The target is a GYD domain protein from the Terrabacteria group.

Target sequence: MAKFLYHGRYTQAGFQGVVKEGFGAREAYIRTLAESVGGKVEAFYWAYGQDDVIVLVDAEPSAAAAISLSVNQSGSVQLSTTALLTAAEMDEARTRLPDYRAPGA

Starting binder, a nanobody (VHH) numbered sequentially along its chain: DVQLVESGGGLVQAGGSLRLSCAASGFTINDYYMYWGRQAPGKGREWVSGILPKNGGTAYASSVKGRFTISRDNAKNTLYLQMNNLKPEDTALYYCARMGDLGDEDAAVYWGQGTQVTVSS

Predicted complex (target, then binder):
């Protein structure tokens, strides 16, 4: 299990569809979709900004990818997914820093 | 025409069980996200449970999880809600609903008339 942040922007036609359905109904559908692949929705918000919807999900990495693939194939919303790490995971990462030389250096 | 007709509601004692039915016509229920909602007097509508098209993945509101079971019979084009261990808080008008796909002219949600469930202590 890992934690993923989904953020999406609807097309004009997609958002018109959400308005017709109602935001509560669309949210319920999304929760059902996530649970169908073993994901657990931790938080769900509609947004006024660069994105229209923001969802925090606990899932196995392949399940998180399945959600993204299915949603993005629809053409109604462009969904981006960010894998998240805890501070403890980042502290583990900082003990394993490789030596990196920038190009041309 | 899309029609959804709920039945199976009634008066039941706390701890009892009921099974609600939703007969659908004008479309194939297996092709759509189907769900049950409820509305108690003076309250807003609450989503209760849903079932995905095709693969049949389900989810439940936390207030009913473990007590209620959604299912469908594709041969009868009928959606069901088995309600066990009923509580007075479950008293409401129960509706079934069909959702369409985004970007489709049929994106609107269709609701049935509802069936009343009353749970007495």
């Amino acid at each position: 299990m890992a934690k993923f942040l989904y953020h999406g922007r609807y097309t004009q036609a997609g958002f018109q569809g959400v308005v017709k359905e109602g935001f509560g109904a669309r949210e319920a559908y999304i929760r059902t979709l996530a649970e169908s692949v073993g994901g657990k929705v931790e938080a769900f918000y509609w947004a006024y900004g660069q994105d229209d919807v923001i969802v925090l999900v606990d899932a196995e990495p392949s399940a998180a990818a399945a959600i993204s693939l299915s949603v993005n194939q629809s053409g109604s919303v462009q969904l981006s997914t960010t894998a998240l790490l805890t501070a403890a995971e980042m502290d583990e990462a900082r003990t394993r820093l490789p030596d990196y030389r920038a190009p041309g250096a | 025409d899309v029609q959804l007709v709920e039945s199976g509601g009634g008066l039941v004692q706390a701890g009892g069980s009921l099974r609600l039915s939703c007969a659908a016509s004008g479309f194939t229920i297996n092709d759509y996200y189907m769900y049950w909602g409820r509305q108690a007097p003076g309250k807003g509508r609450e989503w209760v449970s849903g079932i995905l098209p095709k693969n049949g993945g389900t989810a439940y509101a936390s207030s009913v999880k473990g007590r209620f079971t959604i299912s469908r019979d594709n041969a009868k084009n009928t959606l069901y809600l088995q309600m066990n261990n009923l509580k007075p808080e479950d008293t409401a008008l129960y509706y079934c609903a069909r959702m369409g796909d985004l970007g489709d002219e049929d994106a609107a949600v269709y609701w049935g008339q509802g069936t009343q469930v009353t749970v007495s202590s």

Every structure and outcome described here reflects a computational prediction of the interface, not a laboratory measurement.

After G100E, the binder is predicted to lose affinity relative to the starting design, which remains the reference. Binder G100, in CDR3, only grazes target E21 and R26, and the mutant cannot be placed on the target with confidence. Added bulk, added charge or reduced loop flexibility could be responsible; the contacts do not distinguish them.

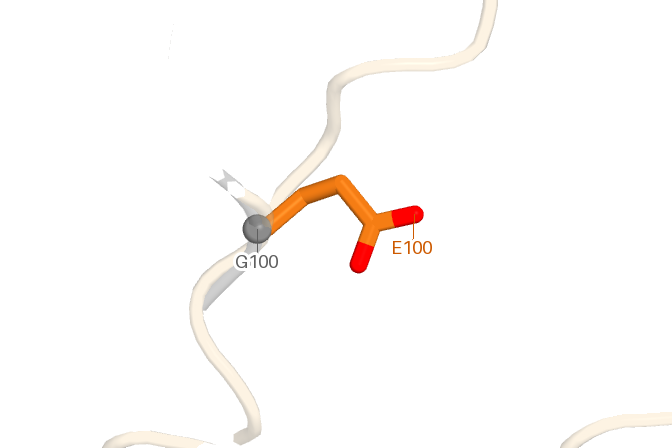
Close-up of G100E, with the old side chain gray and the new one orange; target residues, blue in these close-ups, are too distant to be drawn here. These views use one predicted model apiece and draw its polar contacts as dashes; a bond that most other predictions lack is treated as absent in the text.

The binder with M99L/A108Y/V109T, all in CDR3, should bind the target more avidly than the reference. L99 keeps the methionine's contacts with target E21, A25, R26 and Y29. Y108 lies against target K20, which alanine scarcely reaches, and T109 adds a hydrogen bond to the backbone of target E21 while preserving the packing there. Binder L102 also gains contact with E21. The extra packing and hydrogen bond plausibly help, although no mutation is tested alone. This mutant becomes the reference.

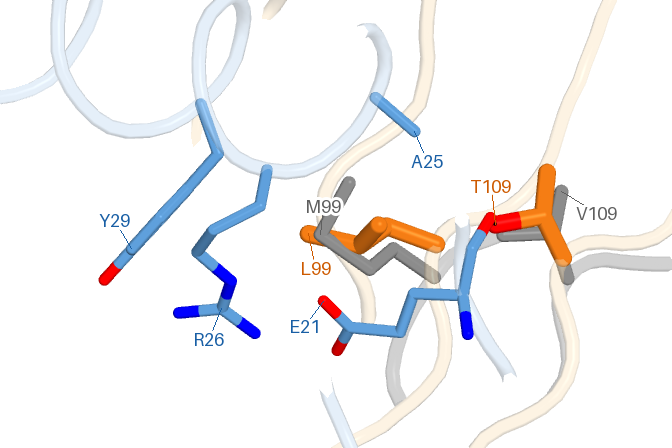
M99L and V109T are shown with target E21, A25, R26 and Y29.

For the A59Y mutant, binding probably deteriorates sharply. Binder A59, in CDR2, sits against T32 and E35 on a target helix, and no reliable binding mode emerges with tyrosine. A space that suits a methyl group may be too tight for an aromatic ring. A59 is retained.

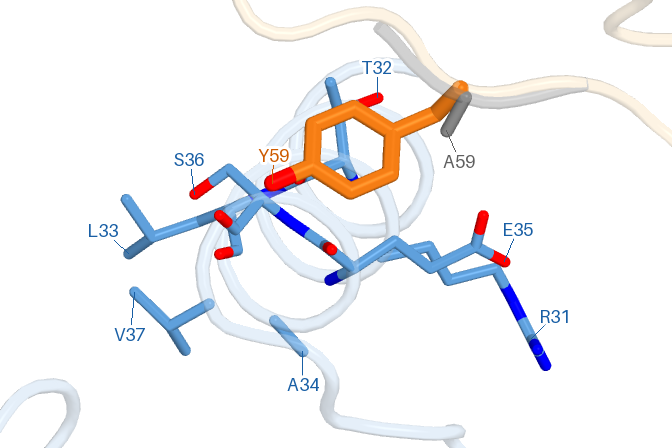
A59Y is laid onto the reference pose, beside target residues R31 to V37.

After L102Q, the binder is expected to have about the same affinity as the reference. In CDR3, L102 contacts target G17, V18, E21, R26 and S76, whereas glutamine only brushes E21 and R26. The lost packing has little apparent cost, suggesting that this leucine contributes less than its contacts imply. The mutation is not carried forward.

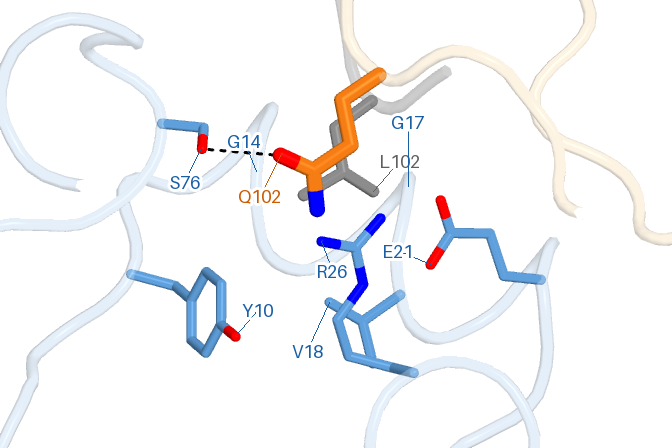
L102Q is shown with target residues including G17, V18, E21, R26 and S76.

The binder with G57I should bind far less avidly than the reference. G57, in CDR2, lies just within reach of target T32 and S36, and the mutant has no dependable placement. A bulky, β-branched side chain may crowd the helix or distort the binder's loop. The reference is unchanged.

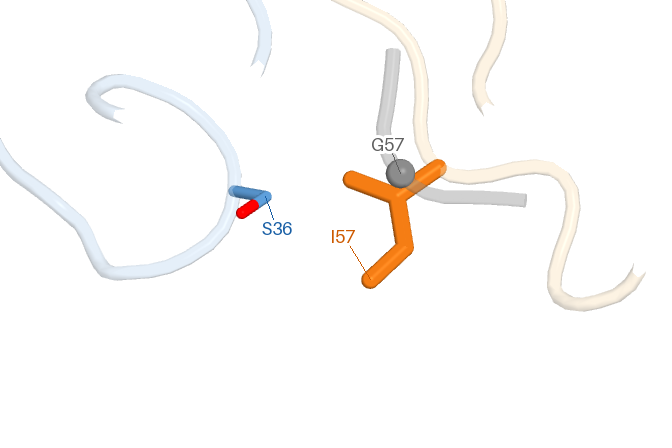
G57I is shown beside target S36.

For the G57A/L99E/T109N mutant, binding probably weakens greatly. The mutations affect the light CDR2 contact with target T32 and S36, the CDR3 packing against target E21, A25, R26 and Y29, and the hydrogen bond to the E21 backbone. The resulting complex is too uncertain to assign contacts. A carboxylate in place of leucine, close to target E21, is a plausible cause, but its effect is not isolated. None of the mutations is kept.

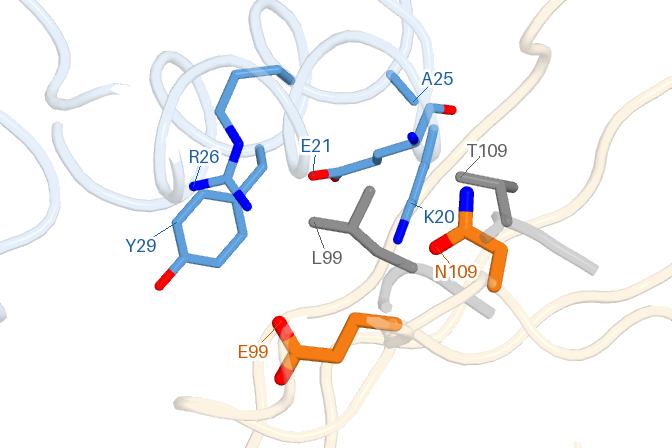
L99E and T109N are shown with target K20, E21, A25, R26 and Y29.

After Y33N/Y35N/Y108H, a large loss in affinity is predicted. In the reference, Y33 of CDR1 rests on target A28, Y29 and T32 and forms hydrogen bonds to T32 and the A28 backbone. Binder Y35, also in CDR1, meets target A25, and binder Y108 meets target K20. The mutant docks in no convincing way, perhaps because smaller polar side chains cannot cover the same surface. All three tyrosines stay in the reference.

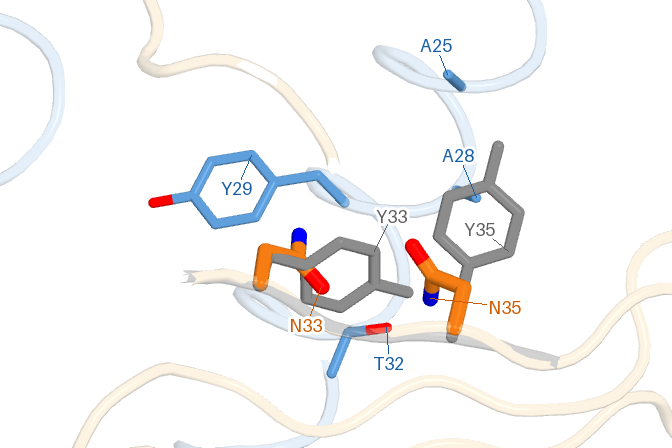
Y33N and Y35N are laid onto the reference pose, with target A25, A28, Y29 and T32.

The binder with Y33N/L52Q/T58N should bind much less avidly than the reference. Besides replacing Y33, it alters two CDR2 residues: L52, which lies against target Y29, T32 and L33, and T58, which skims target T32 and E35. Its position on the target is unresolved. Binder Y33 and L52 share a largely nonpolar patch of helix that amides probably suit poorly. The mutant is set aside.

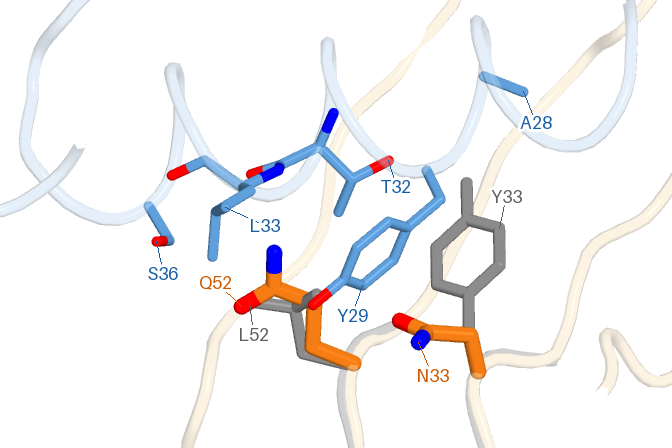
Y33N and L52Q are laid onto the reference pose, with target A28, Y29, T32, L33 and S36.

For the Y35T mutant, binding probably deteriorates. Tyrosine reaches target A25, but the shorter threonine makes no consistent contact with the target. Binder A107 and Y108 also lose their packing against target K20, suggesting that position 35 helps to seat CDR3. The reference stands.

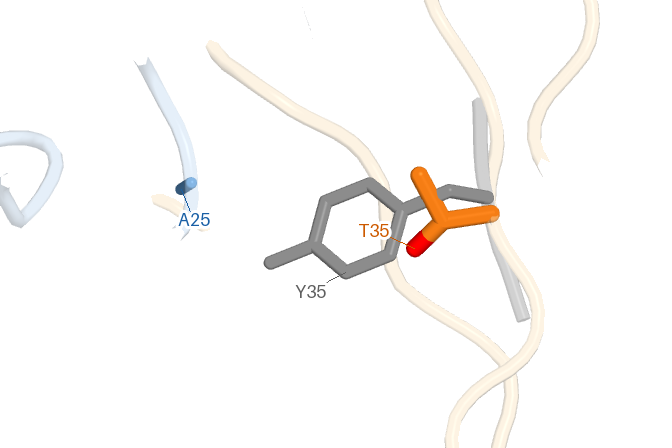
Y35T is shown beside target A25.

After Y33R/Y35H/A59H, the computed affinity falls far below that of the reference. The mutations replace the tyrosines that cover target A25, A28, Y29 and T32, and put a ring where alanine adjoins target T32 and E35. No well-defined complex results. Lost packing, added charge and crowding may each contribute, and none of the mutations is adopted.

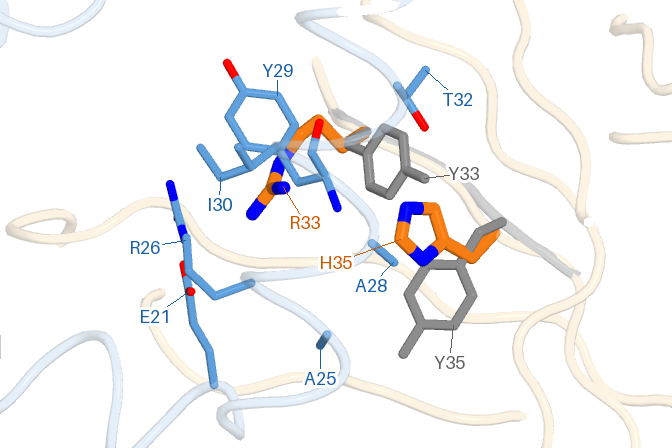
Y33R and Y35H are laid onto the reference pose, with target residues including A25, A28, Y29 and T32.

The binder with Y33N/L99H/G100R should bind far more weakly than the reference. It gives up both the hydrogen-bonding ring at position 33 and the leucine at 99, which each contact target Y29, and introduces a long cationic side chain near target E21 and R26. Its own contacts cannot be established. Making both packing residues more polar may explain the loss, although arginine could add to it. The reference is retained.

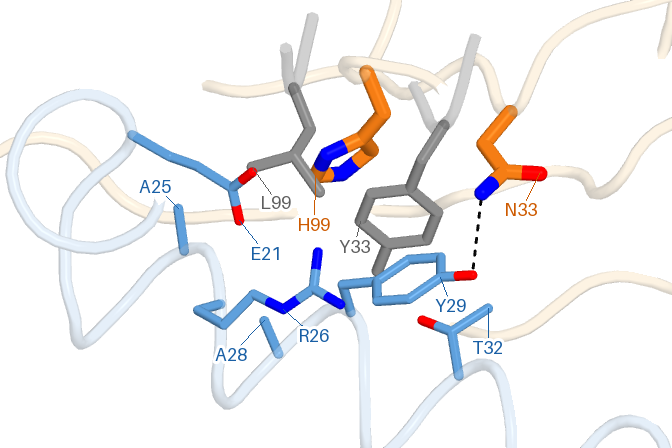
L99H and Y33N are shown with target E21, A25, R26, A28, Y29 and T32.

For the Y33V/Y35M mutant, binding probably declines steeply. The original tyrosines span target A25, A28, Y29 and T32, and the mutant finds no reliable orientation. Both replacements are nonpolar, so hydrophobicity alone seems insufficient across this pair; valine, in particular, lacks the reach and hydroxyl of Y33. The pair is not carried forward.

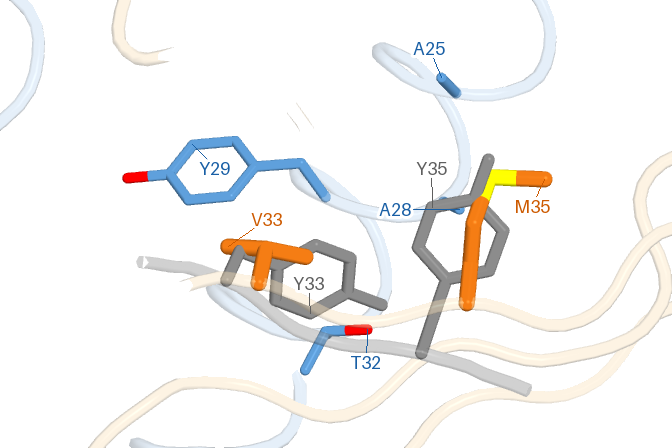
Y33V and Y35M are shown with target A25, A28, Y29 and T32.

After L52I/L102F/Y108D, the binder is predicted to suffer a large loss in affinity. The mutations change the branching against target Y29, T32 and L33, enlarge the residue beside target G17 and V18, and remove the ring from target K20. Aspartate could in principle pair with that lysine, but no trustworthy complex supports this, and the cause of the loss cannot be assigned. The mutant is discarded.

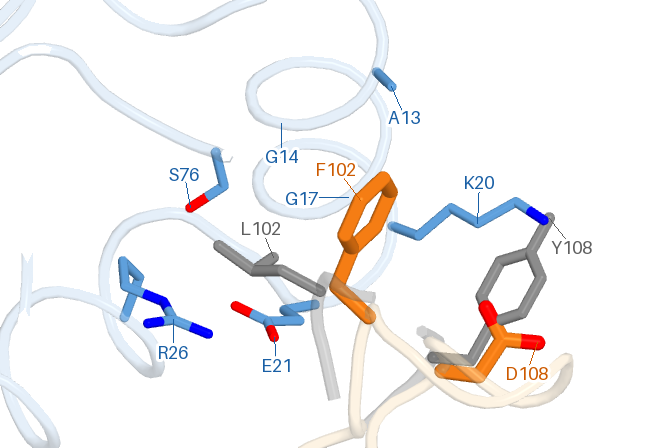
L102F and Y108D are shown with target residues including G17, K20, E21, R26 and S76.

The binder with L99I should bind much less avidly than the reference. Leucine fits among target E21, A25, R26 and Y29, whereas its isomer leaves the binding mode undetermined. Size and hydrophobicity are nearly unchanged, so shape is the likely cause: methionine and leucine, which both fit here, lack isoleucine's branch next to the backbone. L99 is kept.

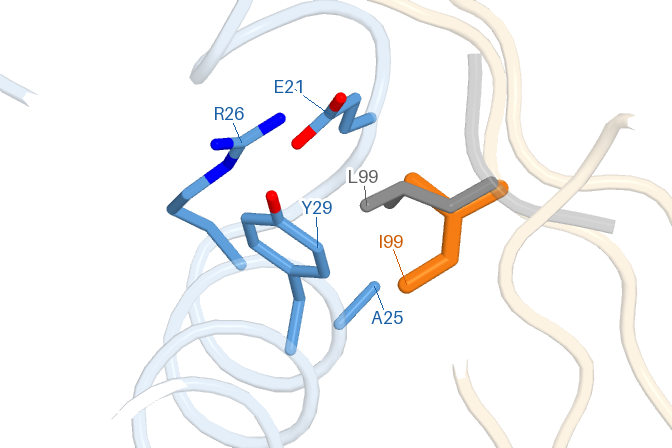
L99I is shown with target E21, A25, R26 and Y29.

For the Y35M mutant, binding probably improves. Methionine contacts target A25 just as tyrosine does, so the contacts alone do not explain the gain. A flexible nonpolar chain may fit more easily than the ring while keeping the reach that threonine lacks. The result also points to Y33V as the damaging mutation in Y33V/Y35M. Y35M joins the reference.

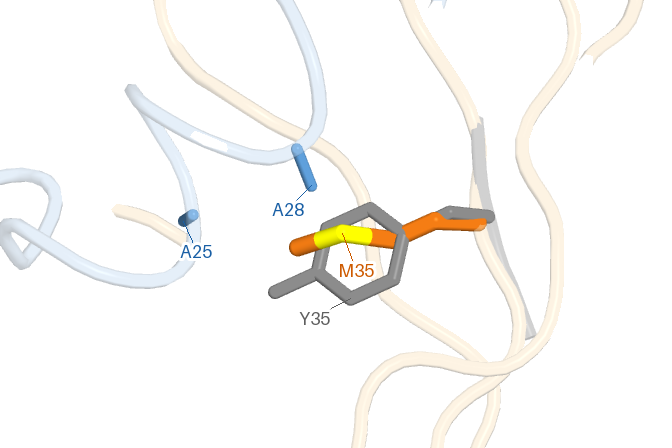
Y35M is shown with target A25 and A28.

After G57S/A107G, the binder is expected to gain affinity over the reference. S57 settles against target S36, which glycine only grazes. In CDR3, the packing of A107 against target K20 gives way to glancing contacts of G107 with target K20 and E21. Serine may fill a space too small for isoleucine, and glycine may relax CDR3, but their effects are not separated. Both mutations are kept.

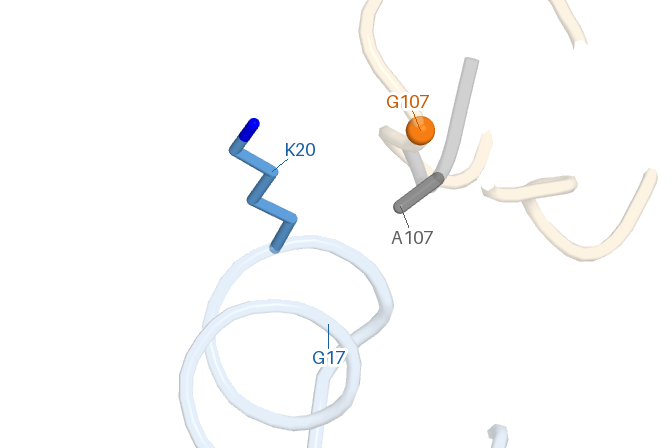
A107G is shown with target G17 and K20.

The best design overall carries Y35M/G57S/M99L/A107G/A108Y/V109T. It is predicted to bind far better than the starting nanobody, with moderate confidence in the modelled interface.

Final sequence: DVQLVESGGGLVQAGGSLRLSCAASGFTINDYYMMWGRQAPGKGREWVSGILPKNGSTAYASSVKGRFTISRDNAKNTLYLQMNNLKPEDTALYYCARLGDLGDEDGYTYWGQGTQVTVSS

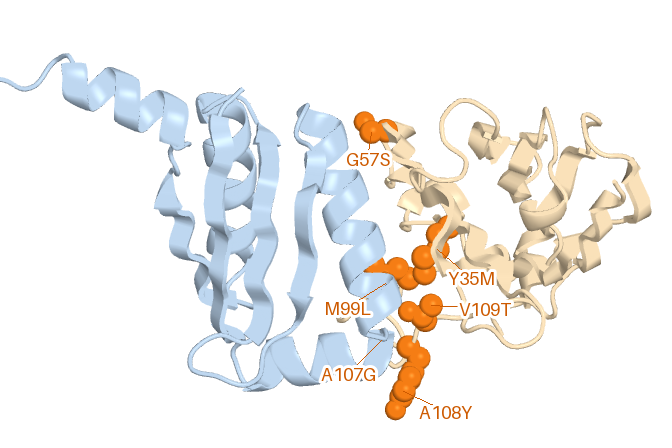
The final complex is shown with the target pale blue, the binder pale orange and the side chains that differ from the start as orange spheres.

The predictions favor a binder that covers the target's helical surface from G17 to S36 with closely fitting, mostly uncharged side chains. At the center, they favor tyrosine at binder position 33, for packing and hydrogen bonds to target A28 and T32, and leucine at 99, against target E21, A25 and Y29. Binder L52 extends this patch to target L33, although it is never mutated alone. Position 35 does best with methionine against target A25, and position 59 prefers alanine to tyrosine. In the binder framework, W47 contacts target A28 and R31, and K65 forms a salt bridge with target E35; neither is tested.

Around this center, the favored binder residues are S57 against target S36, Y108 against target K20, T109 bonded to the backbone of target E21, and G107, each supported only in combination. Position 102 tolerates glutamine. The predictions argue against isoleucine at 57 or 99, a bulky ring at 59, a side chain as short as threonine at 35, glutamate at 100 and replacement of Y33.